# Tuning an antibody against a nematode protein

A phenylalanine sat in a loop between helices of the target, with a hydrophobic helical surface to one side and charged residues close by. It belonged to a SKP1 component dimerisation domain-containing protein from Strongyloidea, and the binder designed against it was an antibody Fv. All the structures and binding changes described here came from a computational model, and none was observed in an experiment.

Target sequence: MISDVEKKSPELGKRMRKVLEANCARLEGLSPAATEYSKKVIHFVTHVMCSLTLGKDLCFKEADELHEEFKKLSPEDQAALKKNNPDVEF

Starting antibody: VH: EVQLVQSGAEVKKPGESLKISCKGSGYSFGFYLIGWVRQMPGKGLEWMGIIFLYTSMTRYSPSFQGQVTISADKSISTAYLQWSSLKASDTAMYYCARLDSDSGAFAFWGQGTLVTVSS VL: DIVMTQSPDSLAVSLGERATINCKSSQSLFYEDKGVNLLAWYQQKPGQPPKLLIYWASTRASGVPDRFSGSGSGTDFTLTISSLQAEDVAVYYCQQNSDFTWTFGQGTKVEIK

Computed backbone of the complex, before any changes:
């Protein structure tokens, strides 16, 4: 997926890998449930970026689904995710 | 309740810069894509471009590539449309709209921002 | 680029009668992965932003009255208002989204005869 973007535009591929690295760094210190949720977010973000670059609908998860899953997390896990991602409205 | 609230009407002169805003309310706004649509007086709808707020990654309509800048600040749930040098032909109503990624259609629309550019 | 062409540019229909609007695309809008046509219809009443009526060519958006229906496939699509009401006076736009761009038709103005 990202490798196909890199073949088409090395600059966009580099930007995408930077975003993924930042998101992976934000997994540190999370519970297993919060980590599982964060991996779903990373998958969604990757698919949107690839779709924007390749001009294809590569399979989107609904942003509403991510919100509903966030609401099911414990208050402690919600707080940890917000602390690690202060510029995101979950 | 999902709402998109746009900045107020603008009256400008040719050559001036302008940045208009679209602020979303509701949860998960940072996970959505926001499109910008122009409507010239008495004319139809024209898609200008789209932005993914989470990454600020954009895709422009070929007609608008290099003509405007679309940007975002996801920390305040806001997308922007910006001109460095306005022309009289930029006089139009500008809408922002949120993409429903499942349908691929714009399900939620802002109220519009009227931009008037005249000498 | 995909070109979207609507017909007619305007039409006048008596209250309670059927209104029919056509939309043609320069390329097929069929998306094999989901088995749908990536075609939407919007209504824009005077002084208001557009409102989504139909997506996937024939699926009504939430809260849209049953008198609105969409049909067609590939390159030829139709919006039908089965019994025109006074509040249906608006401009109607088709829109494609099959190539991750969003192209509108030029619009069709619907008026009461």
């Amino acid at each position: 997926m990202i490798s196909d973007v890199e073949k088409k535009s090395p600059e966009l591929g580099k930007r995408m890998r930077k975003v993924l690295e930042a998101n992976c760094a934000r997994l540190e210190g999370l519970s297993p449930a919060a980590t599982e949720y964060s991996k779903k977010v990373i998958h969604f973000v990757t698919h949107v970026m690839c779709s924007l670059t390749l001009g294809k609908d590569l399979c989107f998860k609904e942003a509403d689904e991510l919100h509903e899953e966030f609401k099911k997390l414990s208050p402690e896990d919600q707080a940890a995710l917000k602390k690690n991602n202060p510029d995101v409205e979950f | 309740e999902v709402q998109l609230v746009q900045s107020g009407a603008e009256v400008k002169k040719p050559g001036e810069s302008l940045k208009i805003s679209c602020k979303g309310s509701g949860y998960s706004f940072g996970f959505y894509l926001i499109g910008w649509v122009r409507q010239m007086p008495g004319k139809g709808l024209e898609w200008m471009g789209i932005i993914f707020l989470y990454t600020s990654m954009t895709r422009y309509s070929p007609s608008f590539q290099g003509q405007v800048t679309i940007s975002a600040d996801k920390s305040i749930s806001t997308a922007y449309l910006q001109w460095s040098s306005l022309k009289a032909s930029d006089t139009a109503m500008y809408y922002c709209a949120r993409l429903d990624s499942d349908s691929g259609a714009f399900a939620f629309w802002g109220q519009g921002t009227l931009v008037t550019v005249s000498s | 680029d995909i070109v979207m062409t609507q017909s007619p540019d305007s039409l006048a229909v008596s209250l309670g009668e059927r209104a029919t609007i056509n939309c043609k695309s320069s390329q097929s809008l069929f998306y094999e992965d989901k088995g749908v046509n990536l075609l939407a219809w919007y209504q824009q009443k005077p002084g208001q932003p557009p409102k989504l009526l139909i997506y996937w060519a024939s699926t009504r958006a939430s809260g849209v009255p049953d008198r609105f229906s969409g049909s067609g496939s590939g390159t030829d699509f139709t919006l039908t208002i089965s019994s025109l009401q006074a509040e249906d006076v608006a401009v109607y736009y088709c829109q494609q989204n099959s190539d991750f761009t969003w192209t509108f038709g030029q619009g069709t103005k619907v008026e009461i005869k």

Positions were numbered sequentially along each chain, not by an antibody numbering scheme. Each candidate was built from, and compared with, the best design so far, called the parent.

1. The first candidate combined heavy-chain G to S at position 30 with light-chain F to Q at position 100. The predicted outcome was a gain of affinity. In CDR-H1, the glycine had only grazed target E89, whereas serine hydrogen-bonded to its backbone. In CDR-L3, the phenylalanine had rested on target S51, L52 and G55; glutamine lay against G55 and L58 and hydrogen-bonded to the backbone of K56. Small or flexible polar side chains plausibly suited these exposed loop backbones, though neither replacement could be credited alone. Both were carried forward.

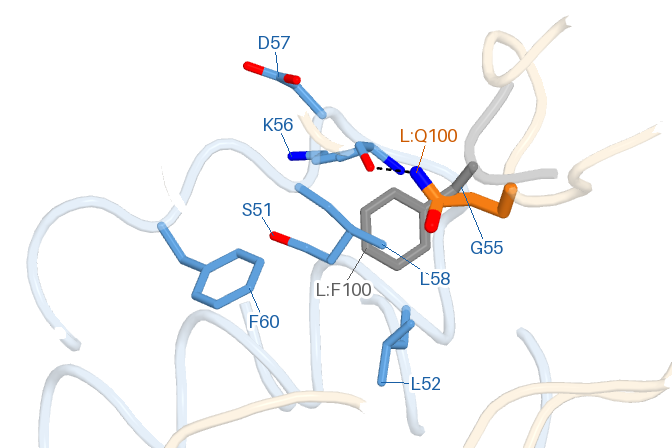
Light-chain F to Q at position 100 near target L52, G55, K56 and L58, with the old side chain gray, the new one orange and target residues blue. In every panel, a dashed line is a polar contact in that particular model; the description keeps to bonds found in a majority of the models.

2. Heavy-chain T to M at position 55, together with D to I at position 100 of the same chain, hindered predicted binding. In CDR-H2, methionine kept the threonine's contact with target M49, reached M16 and V19, and made a backbone hydrogen bond to R15. In CDR-H3, the aspartate had brushed target F60, while isoleucine found no steady partner. Nearby, heavy-chain L99 left target F60 and heavy-chain S101 lost its hydrogen bond to target D64, so a disturbed CDR-H3 may have outweighed the added packing. The parent stayed.

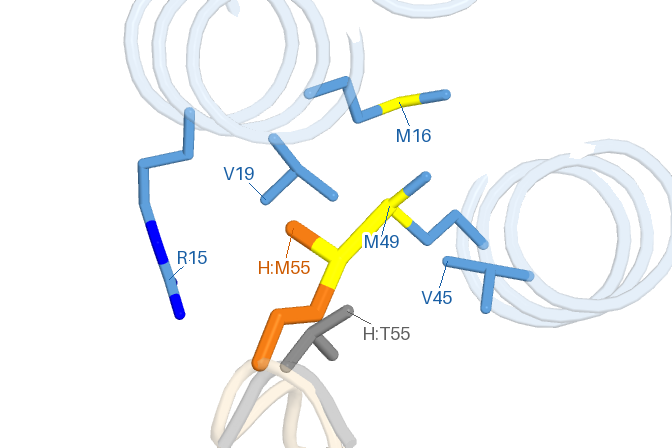
Heavy-chain T to M at position 55, with target R15, M16, V19 and M49.

3. After heavy-chain L to Y at position 33 and S to T at position 101, modelled binding moved sharply downward. The leucine had nestled against target L52 and F60; tyrosine contacted V48 and L52 and hydrogen-bonded to the V48 backbone. The serine had touched target F60, paired with its backbone and hydrogen-bonded to D64, but threonine merely skimmed L58, C59 and F60. Both positions thus loosened their hold on target F60, perhaps because the extra bulk fitted poorly. Neither replacement was kept.

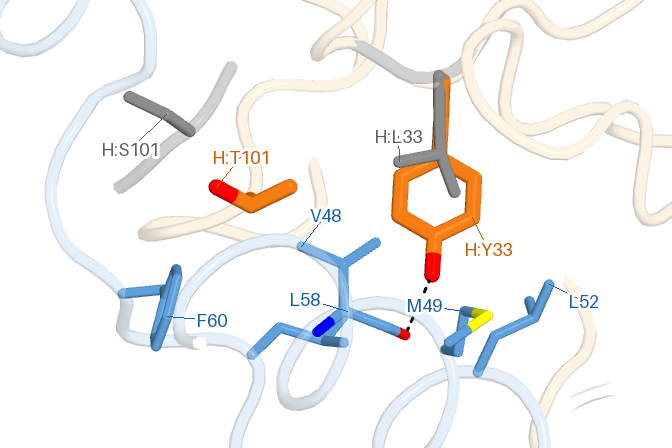
Heavy-chain S to T at position 101 and L to Y at position 33 near target V48, L52 and F60, with the old binder laid onto the new pose.

4. As I read the prediction, heavy-chain F to Y at position 29 with R to I at position 59 was a non-event for binding. Position 29 went from a faint touch on target E89 to no steady contact. At position 59, a hydrogen bond to the backbone of target L52 gave way to nonpolar packing on the same residue, possibly an even trade. The parent was retained.

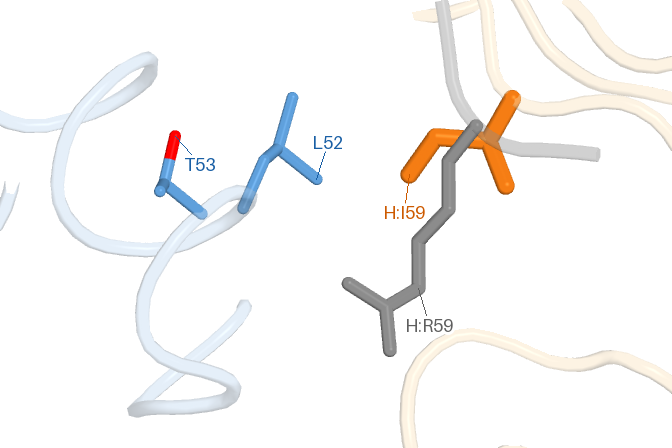
Heavy-chain R to I at position 59, beside target L52 and T53.

5. A candidate with heavy-chain S to G at position 30 and F to V at position 31 was expected to bind worse than the parent. Glycine gave up the hydrogen bond to the backbone of target E89. The phenylalanine had filled a pocket lined by target V41, F44, A63, L66, V88 and F90, of which valine reached only F44 and A63. An underfilled pocket was a likely cost, although it could not be separated from the loss of serine. The candidate was dropped.

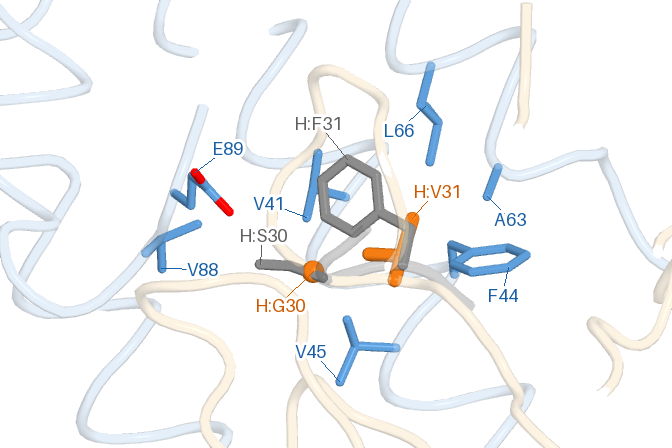
Heavy-chain F to V at position 31 and S to G at position 30, with target V41, F44, A63, L66, V88 and E89.

6. With light-chain V to I at position 36, predicted engagement of the target persisted essentially unchanged. Neither side chain made steady contact from this CDR-L1 position, so an extra methylene group presumably had little to act on. The parent kept its valine.

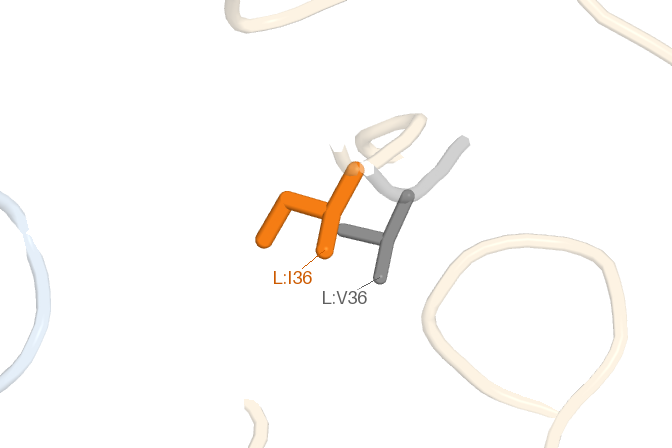
Light-chain V to I at position 36, with no target residue close enough to draw.

7. For heavy-chain F to H at position 29 plus S to L at position 101, the predicted outcome was a loss of affinity. Where phenylalanine had hardly met the target, histidine touched A63, H67, E89 and F90 and hydrogen-bonded to D64. Leucine preserved the backbone pairing with target F60 and added F44 and L58, but lacked serine's hydroxyl for bonding to D64. Heavy-chain Y32 also lost its hold on target A63 and D64. The new contacts may have displaced more useful ones, and the parent stood.

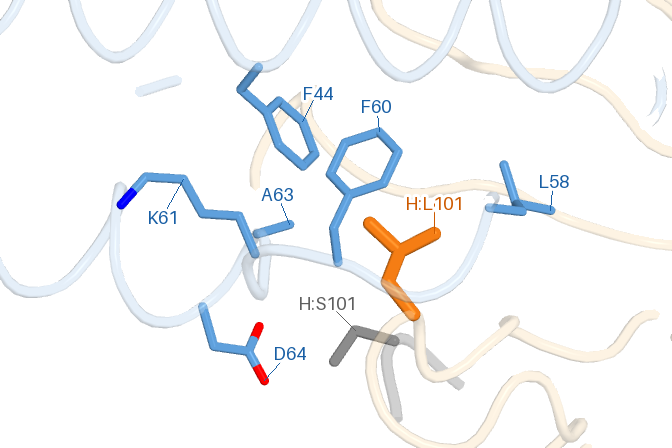
Heavy-chain S to L at position 101, among target F44, L58, F60 and D64.

8. Heavy-chain L to P at position 33 hindered binding in the model. Leucine had bridged target L52 and F60, whereas proline met only F60. Heavy-chain F52 also slipped off target F44, and heavy-chain S101 stopped packing against target F60. Proline's short reach and constrained backbone may both have mattered; as with the earlier tyrosine, the bridge was broken. Leucine stayed.

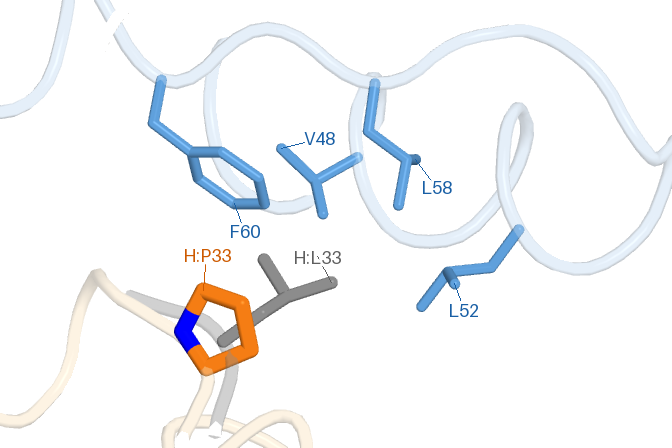
Heavy-chain L to P at position 33, with target V48, L52, L58 and F60.

9. Following heavy-chain F to D at position 31 and light-chain Y to W at position 31, computed binding fell steeply. In the parent, the phenylalanine had occupied the hydrophobic pocket and the tyrosine had leaned on target D57. The candidate could not be placed reliably on the target, leaving no new contacts to inspect. Burying a charge in that pocket would be costly, which made aspartate the likelier culprit, but tryptophan was not tested alone. Both were discarded.

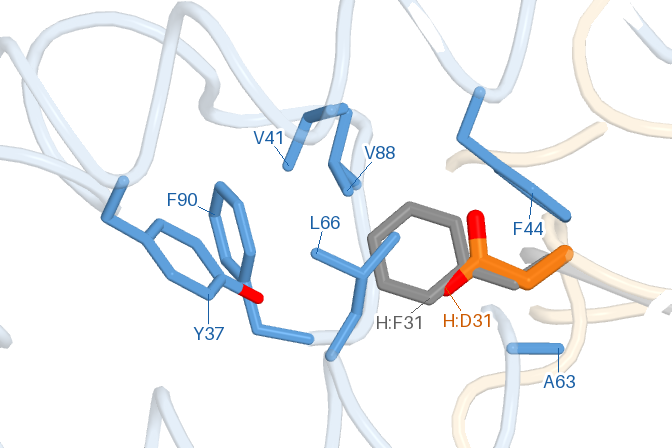
Heavy-chain F to D at position 31, laid onto the earlier design's pose among target V41, F44, A63, L66, V88 and F90.

10. By my reading of the model, heavy-chain F to R at position 52 was a large loss for binding. This CDR-H2 ring had covered target F44, V45, V48 and M49 along a helix. With arginine, no trustworthy arrangement of the complex emerged, probably because that greasy surface offered nothing to compensate a buried positive charge. Here a single replacement was responsible, and it was rejected.

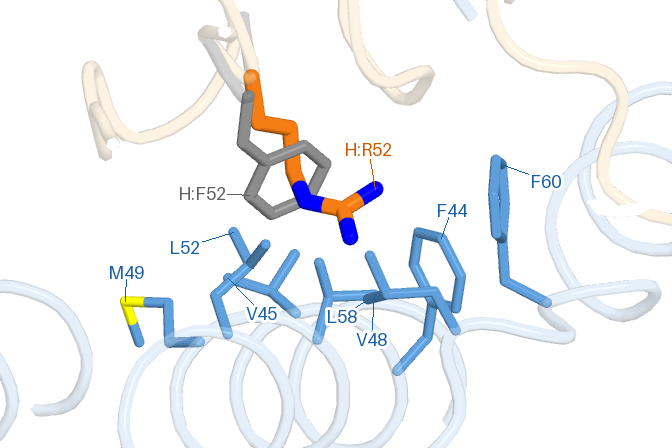
Heavy-chain F to R at position 52, laid onto the earlier design's pose beside target F44, V45, V48 and M49.

11. The candidate with heavy-chain D to E at position 102 was predicted to bind better than the parent. The CDR-H3 aspartate had formed a salt bridge with target K61, while the longer glutamate only brushed L58 and C59. Elsewhere, light-chain Y31 gained a hydrogen bond to the backbone of target D57. These contacts did not clearly explain the gain. The candidate became the new parent.

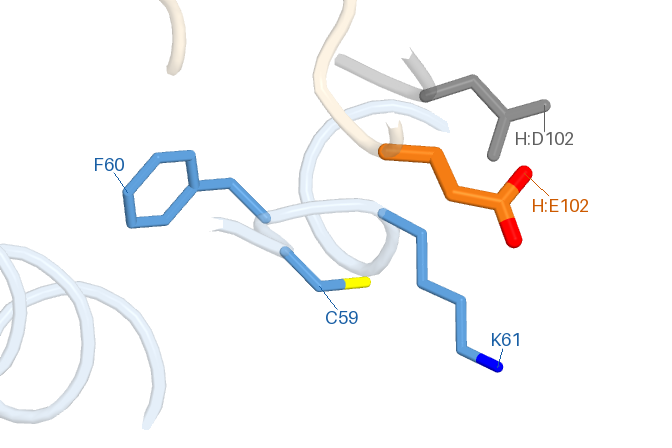
Heavy-chain D to E at position 102, near target C59, F60 and K61.

12. With heavy-chain Y to F at position 32 and light-chain L to I at position 38, modelled engagement waned. The CDR-H1 tyrosine had sat against target A63 and hydrogen-bonded to D64; phenylalanine, lacking the hydroxyl, held neither. The light-chain position made no steady contact before or after, so suspicion fell on the missing hydroxyl. The parent was unchanged.

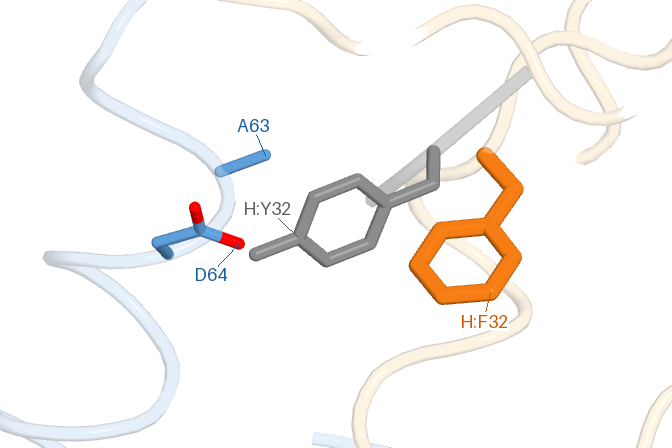
Heavy-chain Y to F at position 32, with target A63 and D64.

13. Heavy-chain Y to I at position 32, made alone, gave a predicted loss of affinity. Isoleucine also lost the contacts with target A63 and D64, and neighbouring heavy-chain F31 came away from target A63. Neither an aromatic nor an aliphatic substitute had held on, suggesting that this spot favored tyrosine's combination of reach and hydrogen bonding. Tyrosine remained.

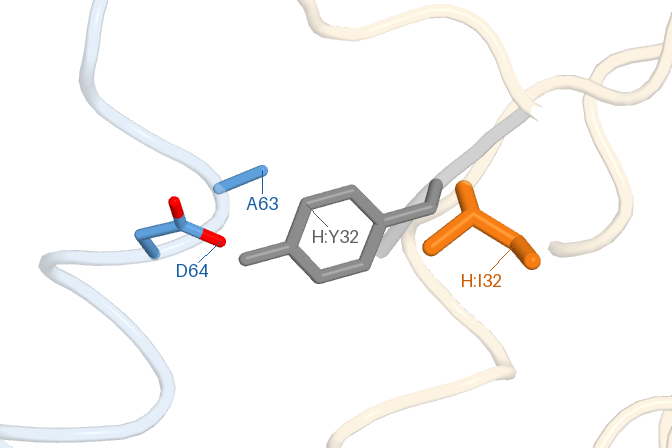
Heavy-chain Y to I at position 32, with target A63 and D64.

14. Heavy-chain Y to F at position 27, paired with S to N at position 103 of the same chain, helped predicted binding. The tyrosine had rested on target H67, while phenylalanine only grazed E89. Asparagine lightly touched target L58, where serine had made no steady contact. Meanwhile, heavy-chain S28 exchanged its contacts with target E89 for hydrogen bonds to H67 and the backbone of F90. The benefit may have come indirectly, through a resettled CDR-H1, and could not be assigned to either replacement. Both were carried forward.

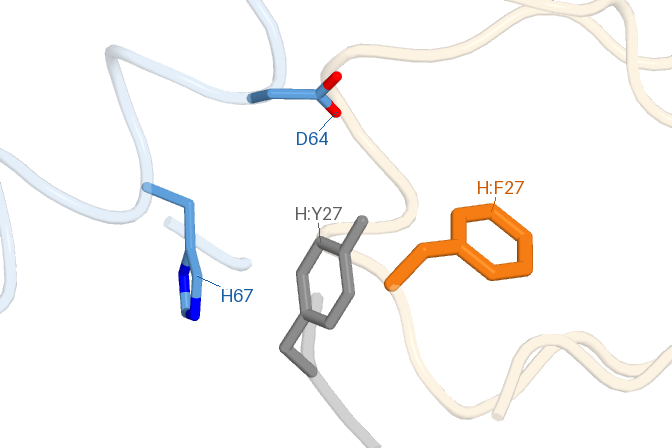
Heavy-chain Y to F at position 27, near target D64 and H67.

15. After heavy-chain F to W at position 29 and E to I at position 102, computed binding moved downward. Tryptophan turned a faint touch on target E89 into packing. The glutamate lay against target K61 in this parent, and isoleucine did too, but without a complementary charge. Heavy-chain Y32, L33 and I50 also lost contact with target F60, L58 and L52, respectively. Either the missing charge or a shift caused by the larger ring might have been responsible, and the parent was kept.

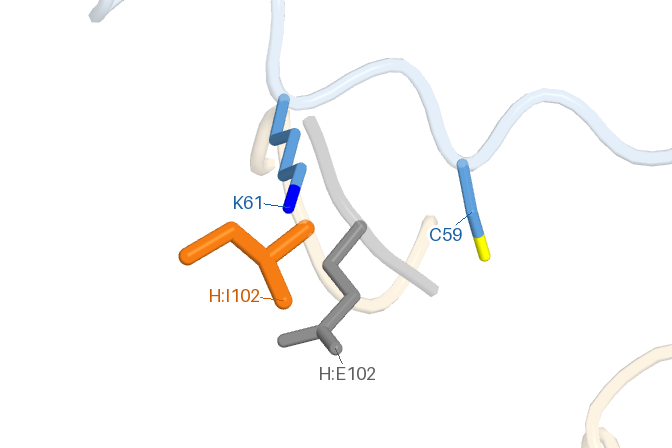
Heavy-chain E to I at position 102, beside target C59 and K61.

The best design overall was candidate 14, which had a confidently modelled interface and was predicted to bind far better than the start. It carried heavy-chain F27, S30, E102 and N103, along with light-chain Q100.

Final antibody: VH: EVQLVQSGAEVKKPGESLKISCKGSGFSFSFYLIGWVRQMPGKGLEWMGIIFLYTSMTRYSPSFQGQVTISADKSISTAYLQWSSLKASDTAMYYCARLDSENGAFAFWGQGTLVTVSS VL: DIVMTQSPDSLAVSLGERATINCKSSQSLFYEDKGVNLLAWYQQKPGQPPKLLIYWASTRASGVPDRFSGSGSGTDFTLTISSLQAEDVAVYYCQQNSDQTWTFGQGTKVEIK

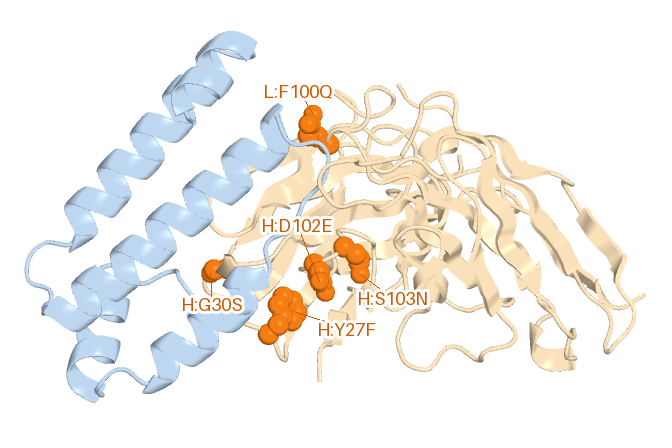
The whole final complex, with the target pale blue, the binder pale orange and the side chains that differ from the start as orange spheres.

What the predictions favored was a hydrophobic core with a polar rim. The core called for aromatic rings at heavy-chain F31, in the pocket around target F44 and L66, and at heavy-chain F52, on the helix bearing target V45 and V48. Leucine at heavy-chain position 33 spanned target L52 and F60. Beside these, heavy-chain Y32 and S101 supplied hydroxyls to target D64, and glutamate was the preferred residue of those tried at heavy-chain position 102, near target K61. At the edges, polar heavy-chain S30 and light-chain Q100, introduced together, hydrogen-bonded to the target's loop backbones.

The predictions argued against charges in the core, against shrinking or reshaping its side chains, and against removing the hydroxyls facing target D64. Extra packing was no guarantee of better modelled binding when established contacts were lost along the way.